# Tuning a minibinder against a cupredoxin domain

The target is a cupredoxin domain-containing protein from Alicyclobacillus. Its binding site lies along exposed beta strands, which offer backbone groups for strand pairing beside a surface rich in histidine and threonine.

Target sequence: MALLFTAFLATLPYGLSTPAQPPASVSTTPPASVSTTPPASVSTTQSQPSASSATTTGHTVTYQIVTNEIKAQQADGSTVEVYRFDPSVFVVRQGDQVRLQIRGLKGHDHPVLLEGYHLHAVIHRNQTTTLSFQANKVGTYRLICTTHADAAHEGPMEAYLVVLP

Starting minibinder, 85 residues: MKKKIIYYEDYKIIYDKGVLILEKLGEGESEVLIILDKEFLSKYPNGEIDYDELYQNAKDNFVLTDEEIDKAAKVIIEGYKKALQ

In silico complex, binder last:
């Protein structure tokens, strides 16, 4: 009864799958993705009168966010510290009224910039700072703490606003 | 240039690096009401922001009632002069 699981052997053949590796394809891509079609064609209706046309129409979408910190000791005994936003992705639709309610849970004050929208705020330690705006531009835009902008400064402390059509 | 913070009633102005942020303060929270970026403020290096341009900027870019904009704009006009002193 051993079957040992030698079954792993089966893994070997892939050697020949040079192009496609294991699994990687994992996730199974169906053909290409199923690109099936497109969706676009899917006509799901987008008949909703796109909020994109109105300056004040659209749903109100609110995100509750905290500043967070990951701290770890490396093998050489030194400490690595990185600040972040949680959650770090906000998905909305063009025309939505967006409220980002950010609590300064970790760190000192965090000056932040939402690039592309040119919005500035300071996330005050131990307070909730709310930034409200209408998402008028489709795309992906970075919210970044400018004092933690890269690895040398305990960052990048960033999140992303994704504005869908 | 040095960061300036100005308080008036339950408003707070943060002026730093050519950007002005107006917040309304509450218990344990702040709400960003208006942001004036470098491009806007560079038109007023002498501290004399035009009320009508400020009002329209706020109406176009932020979610505020007309009354809220009127009050906030008056606070900003005086606070920006102080921040430049």
């Amino acid at each position: 009864m051993a079957l040992l699981f030698t079954a792993f052997l089966a893994t070997l053949p892939y050697g020949l799958s040079t192009p496609a590796q294991p699994p990687a394809s994992v996730s199974t891509t169906p053909p290409a993705s199923v690109s099936t079609t497109p969706p676009a064609s899917v006509s799901t209706t987008q008949s909703q009168p796109s909020a994109s046309s109105a300056t004040t129409t659209g749903h109100t979408v609110t995100y509750q966010i905290v500043t967070n910190e990951i701290k770890a000791q490396q093998a050489d005994g030194s400490t690595v510290e990185v600040y972040r936003f949680d959650p770090s992705v906000f998905v909305v639709r063009q025309g939505d009224q967006v409220r980002l309610q950010i609590r300064g849970l970790k760190g000192h004050d965090h000056p932040v910039l939402l690039e592309g929208y040119h919005l500035h705020a300071v996330i005050h330690r131990n307070q909730t700072t709310t930034l409200s705006f209408q998402a008028n531009k489709v795309g992906t835009y970075r919210l970044i703490c400018t004092t933690h902008a890269d690895a040398a400064h305990e960052g990048p402390m960033e999140a992303y606003l994704v504005v869908l059509p | 240039m040095k960061k300036k913070i100005i308080y008036y009633e339950d408003y707070k102005i943060i002026y730093d690096k050519g950007v002005l942020i107006l917040e309304k303060l509450g218990e344990g929270e702040s709400e960003v009401l208006i942001i004036l970026d470098k491009e806007f403020l560079s038109k007023y290096p002498n501290g004399e922001i035009d009320y009508d341009e400020l009002y329209q900027n706020a109406k176009d870019n932020f979610v505020l009632t007309d009354e809220e904009i009127d009050k906030a704009a008056k606070v900003i006009i005086e606070g920006y002069k102080k921040a430049l002193q």

All structures and binding outcomes here are computed predictions, and none has been tested by experiment.

At the start, binder Gly28, along with Ser30 and Val32 of strand 4, pairs with the backbone of target Thr128 and Thr130. Binder Val19, Ile21 and Ile35 gather around target His120. Each mutant changes the binder and is compared with the parent, the best design so far.

## Strands 3 and 4 and a flanking loop

Changing glutamate 23 to glutamine is predicted to weaken binding greatly. In strand 3, Glu23 rests against target His124 and hydrogen-bonds to it, whereas the mutant has no reliable docked position. Glutamine is similar in size but uncharged, suggesting that the carboxylate matters.

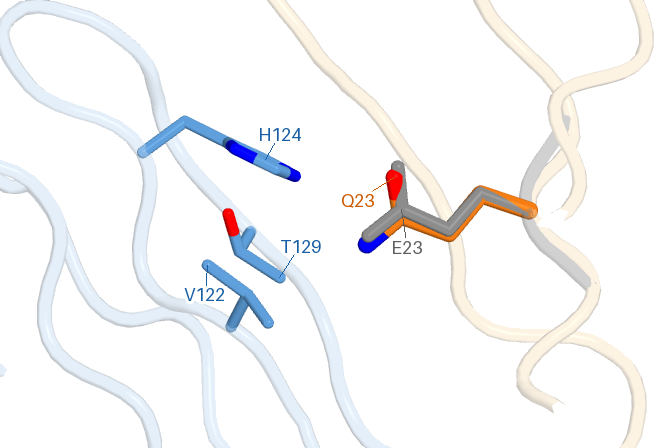
Glutamate 23 (old side chain, gray) to glutamine (new, orange), laid onto the parent's pose, with target Val122, His124 and Thr129 in blue. Throughout, dashed lines are the polar contacts of just the one model drawn; the discussion ignores those that don't recur across predictions.

Glutamate 23 to aspartate is predicted to be strongly deleterious. The charge survives, but no convincing complex forms. Aspartate is one carbon shorter, so reaching target His124 may matter too.

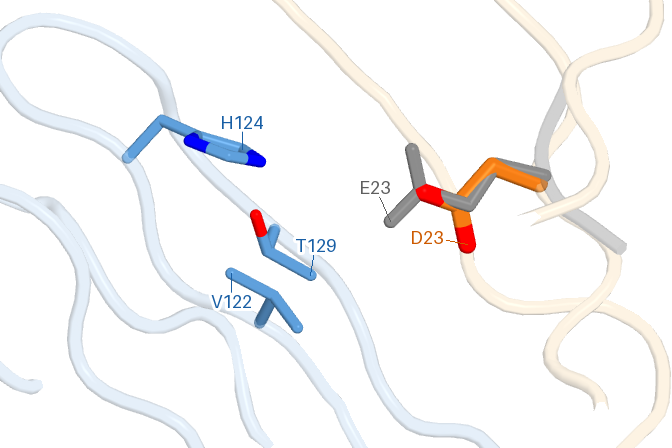
Glutamate 23 to aspartate, beside target Val122, His124 and Thr129.

With isoleucine 21 to methionine and glutamate 31 to aspartate, predicted binding is much weaker. Ile21 lies against target His120 and Ala121, while Glu31 only grazes the target. The mutant cannot be placed reliably, and neither change can be blamed alone.

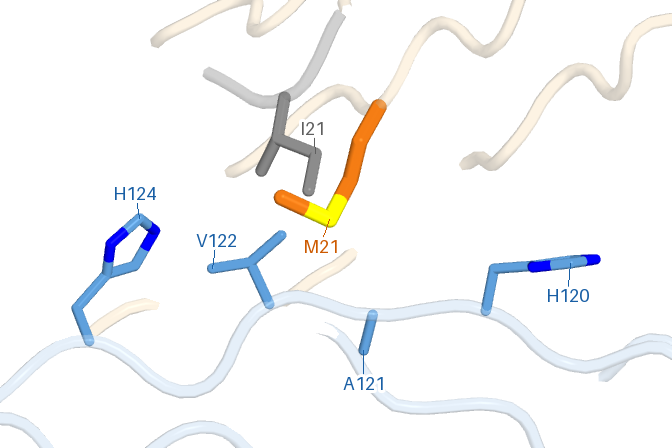
Isoleucine 21 to methionine, near target His120 and Ala121.

Phenylalanine 62 to tyrosine is predicted to destabilize the complex severely. Binder Phe62 sits in a loop and just brushes target Leu119, yet adding a hydroxyl leaves the docking uncertain. So light a contact does not explain the loss.

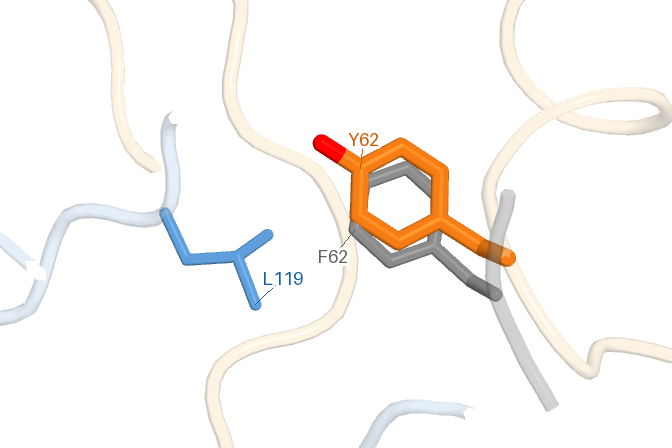
Phenylalanine 62 to tyrosine, beside target Leu119.

Combining glutamate 23 to methionine with serine 30 to glutamine is predicted to weaken binding sharply. No dependable pose remains. Methionine cannot reproduce the hydrogen bond to target His124, though a larger side chain at position 30, within the strand pairing, could also contribute.

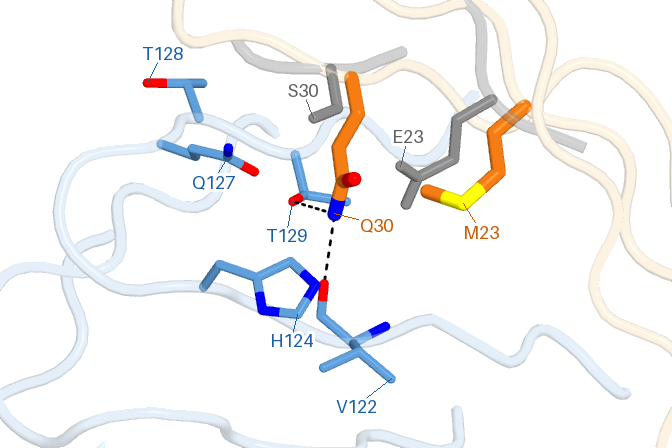
Serine 30 to glutamine and glutamate 23 to methionine, near target His124, Gln127 and Thr129.

Isoleucine 35 to valine is predicted to strengthen binding greatly. This strand 4 position still touches target Leu119 and His120, but the binder shifts. Its Asp37 now meets target His118, and its Lys59 and Asn61 form backbone hydrogen bonds with target Gln134. Losing one carbon plausibly lets the binder settle into a broader fit. This mutant becomes the parent.

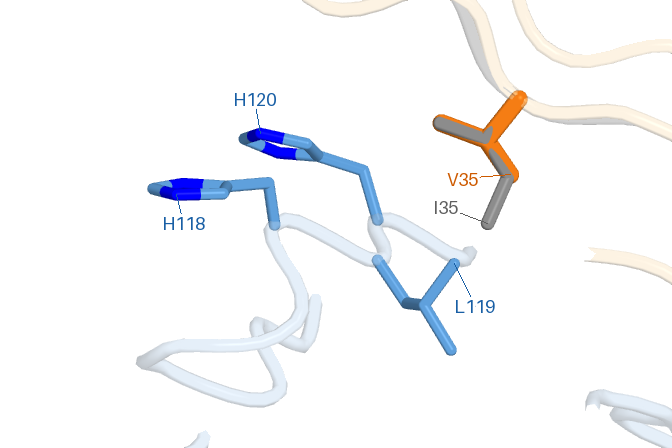
Isoleucine 35 to valine, with the old binder laid onto the new pose, beside target His118, Leu119 and His120.

## The sheet and the rim of the interface

Isoleucine 14 to proline with leucine 33 to phenylalanine is predicted to be highly deleterious. Ile14 skims target Val122 and His124, and neither new residue holds a target contact. Binder Ile21 also loses target Ala121. Proline lacks a backbone amide hydrogen and may distort strand 2, although the bulkier Phe33 could share responsibility.

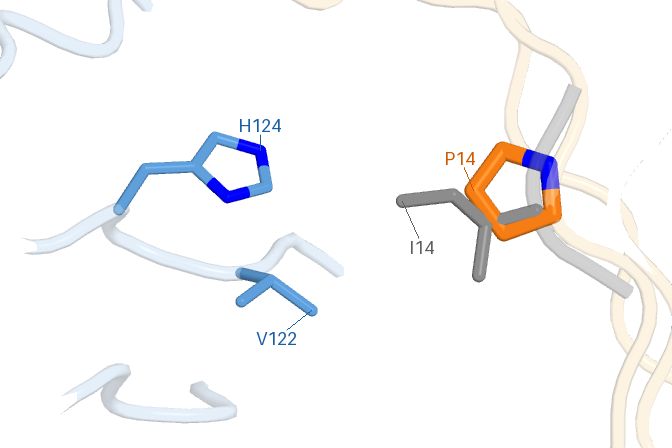
Isoleucine 14 to proline, near target Val122 and His124.

Changing isoleucine 21 to histidine and lysine 59 to arginine makes predicted binding far weaker. His21 retains the packing against target His120 and Ala121 and adds a hydrogen bond to the His120 backbone. In helix 2, Arg59 keeps the backbone bond to target Gln134. These contacts leave the result unexplained, though partly burying a polar ring may be costly.

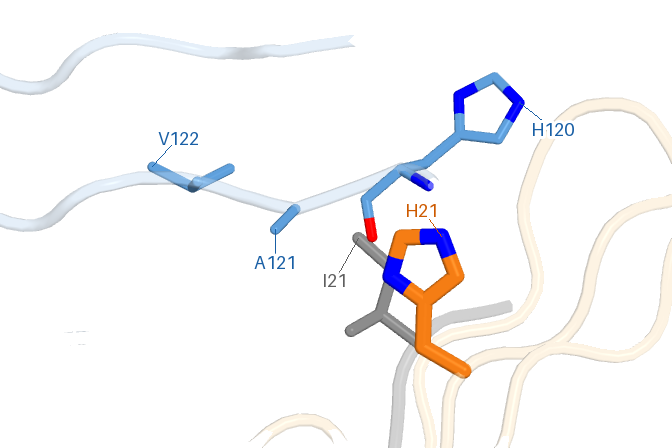
Isoleucine 21 to histidine, beside target His120, Ala121 and Val122.

Together, tyrosine 11 to serine and leucine 64 to threonine are predicted to destabilize the complex markedly. Neither position, in strand 2 and a loop respectively, keeps steady contact with the target before or after. Yet binder Val35 loses target Leu119, and binder Asp37 loses target His118. The smaller, polar replacements may give the binder's fold less support.

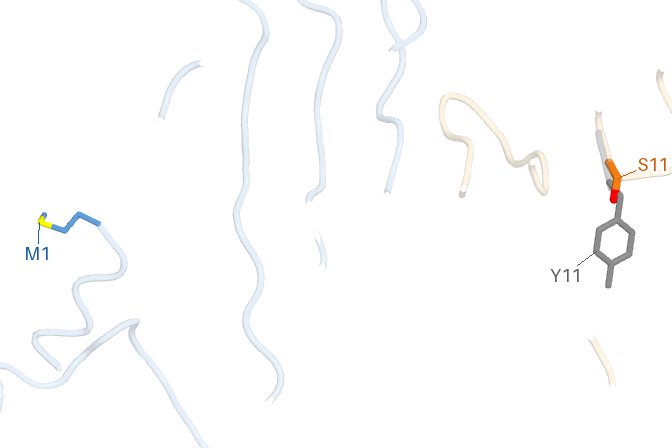
Tyrosine 11 to serine, with target Met1.

Glutamate 31 to aspartate with lysine 38 to glutamate is predicted to be beneficial. Position 31 gives up a salt bridge with target Arg99 for a glancing contact with target Thr130, while position 38, in helix 1, has no lasting target contact in either form. Elsewhere, binder Asp60 gains a backbone hydrogen bond to target Gln134. The benefit may be indirect and cannot be assigned to either change. Both carry forward into the new parent.

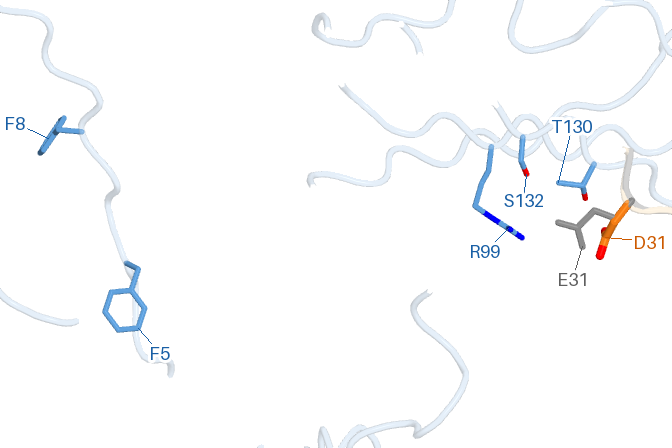
Glutamate 31 to aspartate, near target Arg99, Thr130 and Ser132.

## Strand 4 and the helices

With valine 35 to histidine, predicted binding is much weaker. His35 still touches target Leu119 and His120 and adds a hydrogen bond to the latter's backbone. However, binder Asp37 leaves target His118, and binder Lys59 and Asp60 lose their bonds to target Gln134. The larger ring may prop the surfaces apart.

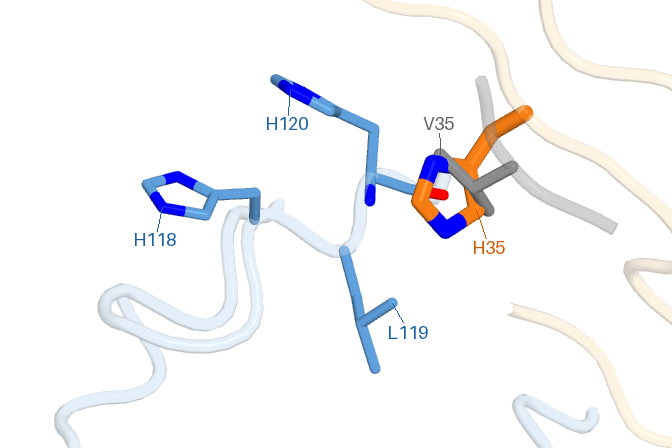
Valine 35 to histidine, beside target His118, Leu119 and His120.

Valine 75 to leucine is predicted to be neutral. Neither side chain engages the target from this spot in helix 3, which appears to tolerate a conservative swap. The parent keeps valine.

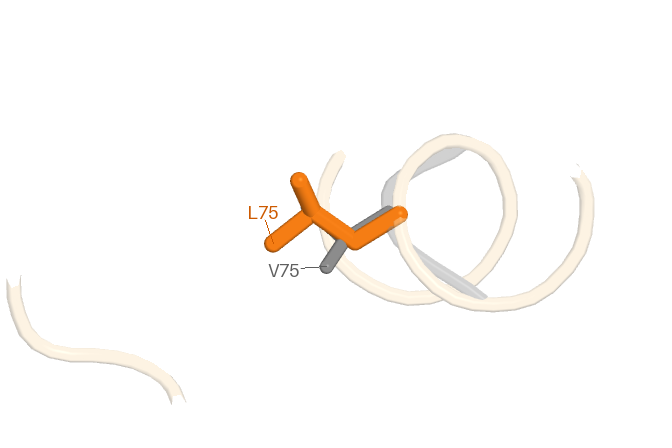
Valine 75 to leucine, with no target residue close enough to draw.

Valine 35 to glutamine is predicted to weaken binding greatly. Like histidine, glutamine keeps the local packing and bonds to the backbone of target His120, while binder Asp37 loses target His118. Valine outperforms three larger residues here, suggesting that compactness counts for more than an extra hydrogen bond.

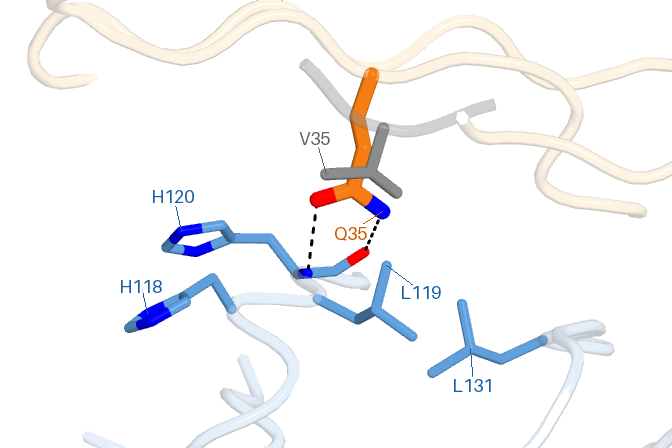
Valine 35 to glutamine, among target His118, Leu119, His120 and Leu131.

Pairing isoleucine 14 to threonine with aspartate 31 to glutamate is predicted to be deleterious. Glu31 lies against target Thr130 and hydrogen-bonds to target Ser132, but Thr14 loses the faint contacts that isoleucine makes. Binder Glu23 also parts from target His124, and binder Ser30 from target Gln127. These losses may outweigh the gains, with either change potentially responsible.

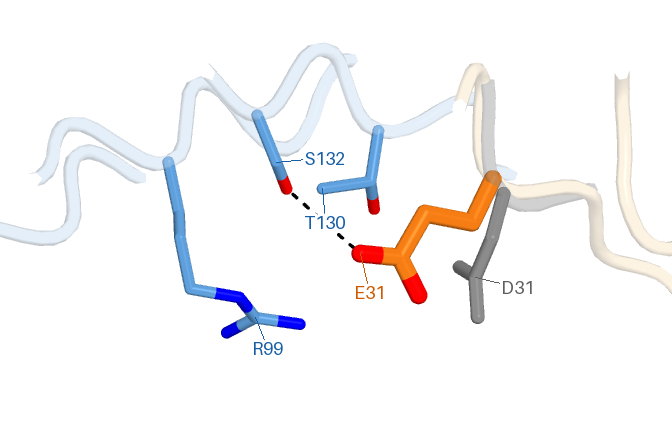
Aspartate 31 to glutamate, near target Arg99, Thr130 and Ser132.

Serine 30 to asparagine plus aspartate 31 to glutamine is predicted to destabilize the complex. Asn30 preserves the strand pairing but trades a hydrogen bond with target Gln127 for one with target Thr129. Position 31 still only brushes target Thr130. The pose shifts and binder Glu23 no longer rests on target His124, which may account for the decline.

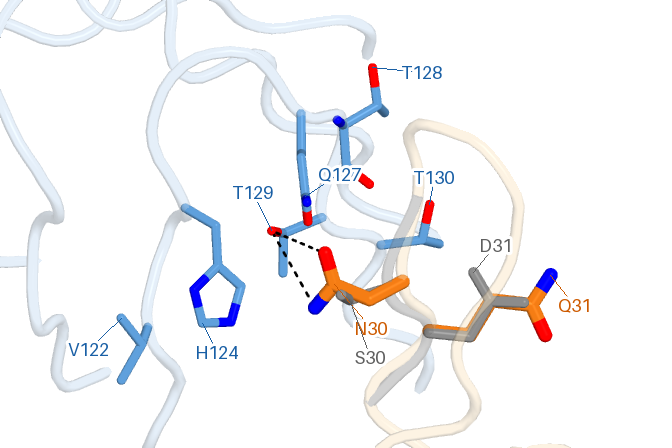
Serine 30 to asparagine and aspartate 31 to glutamine, with the old binder laid onto the new pose, near target Gln127, Thr129 and Thr130.

## The contact loops and strand 3

Changing phenylalanine 62 to lysine and valine 63 to tyrosine is predicted to be severely deleterious. In the parent, Phe62 leans on target Leu119, and Val63 nestles against target Gln97, Ser132 and Phe133. The mutant finds no credible pose. A charge in place of a nonpolar ring, extra bulk next door, or both could spoil this fit.

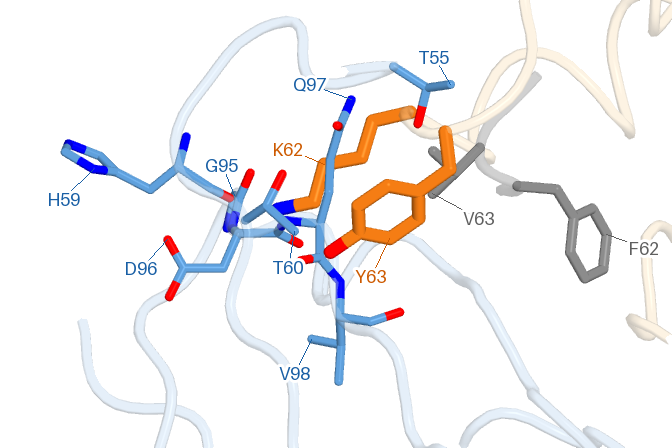
Phenylalanine 62 to lysine and valine 63 to tyrosine, laid onto the parent's pose, near target Asp96, Gln97 and Val98.

Isoleucine 21 to threonine with aspartate 60 to asparagine leaves predicted binding about the same. Thr21 only skims target His120, and Asn60 keeps the backbone bond to target Asn136 but loses the one to Gln134. Binder Glu23 and Ser30 lose their hydrogen bonds to target His124 and Gln127. Perhaps in compensation, binder Asp37 hydrogen-bonds to target His118 and binder Phe62 meets target Phe133. The parent is retained.

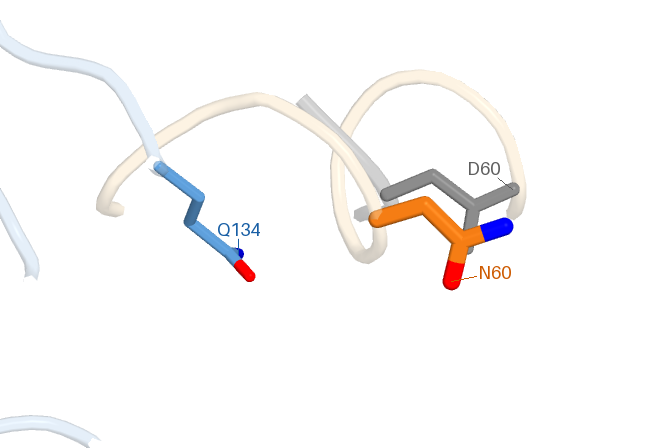
Aspartate 60 to asparagine, beside target Gln134.

Glutamate 23 to aspartate with aspartate 37 to glycine is predicted to weaken binding drastically. The parent's side chains touch target His124 and His118 respectively, whereas the mutant has no well-defined docking. This echoes the earlier result for Asp23 alone, so glycine's share is unknown.

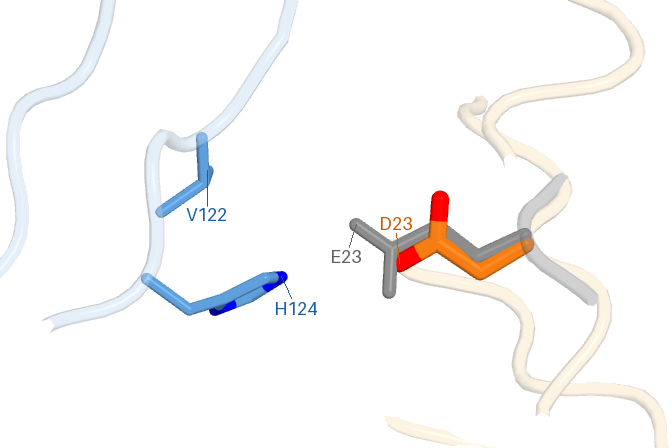
Glutamate 23 to aspartate, laid onto the parent's pose, near target Val122 and His124.

## The whole interface

The best design carries isoleucine 35 to valine, glutamate 31 to aspartate and lysine 38 to glutamate. Its interface is confidently modelled, and its predicted binding is far stronger than that of the starting design.

Final sequence: MKKKIIYYEDYKIIYDKGVLILEKLGEGESDVLIVLDEEFLSKYPNGEIDYDELYQNAKDNFVLTDEEIDKAAKVIIEGYKKALQ

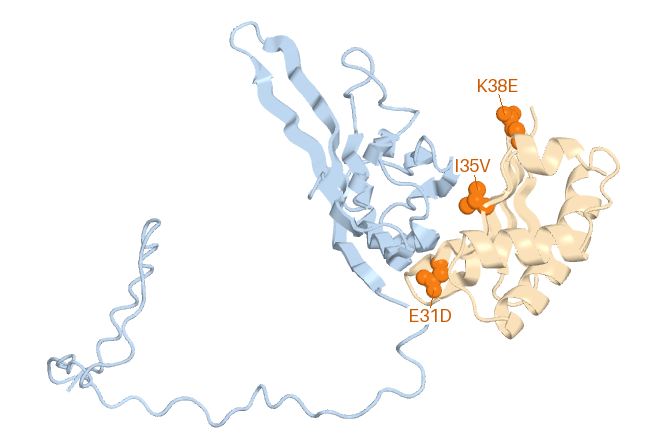
The final complex, with the target in pale blue, the binder in pale orange and side chains that differ from the start as orange spheres.

The predictions favor a binder with two sets of backbone hydrogen bonds: positions 28, 30 and 32 pair with target Thr128 and Thr130, while positions 59 to 62 engage target Gln134. Between them, nonpolar side chains at 19, 21 and 35 cover target His120, with compact valine preferred at 35. Binder Phe62 and Val63 add nonpolar packing, and serine at 30 bonds to target Gln127. Glutamate is favored at 23, facing target His124, although one mutant loses that contact at no net cost. Binder Asp31 and Glu38 are supported only as a pair.

The predictions argue against replacing Glu23, enlarging position 35 or putting tyrosine at 62. Less directly, paired changes warn against proline in strand 2 and against charge or added bulk at 62 and 63. A new local hydrogen bond is not enough to recommend a change, especially when contacts elsewhere are lost.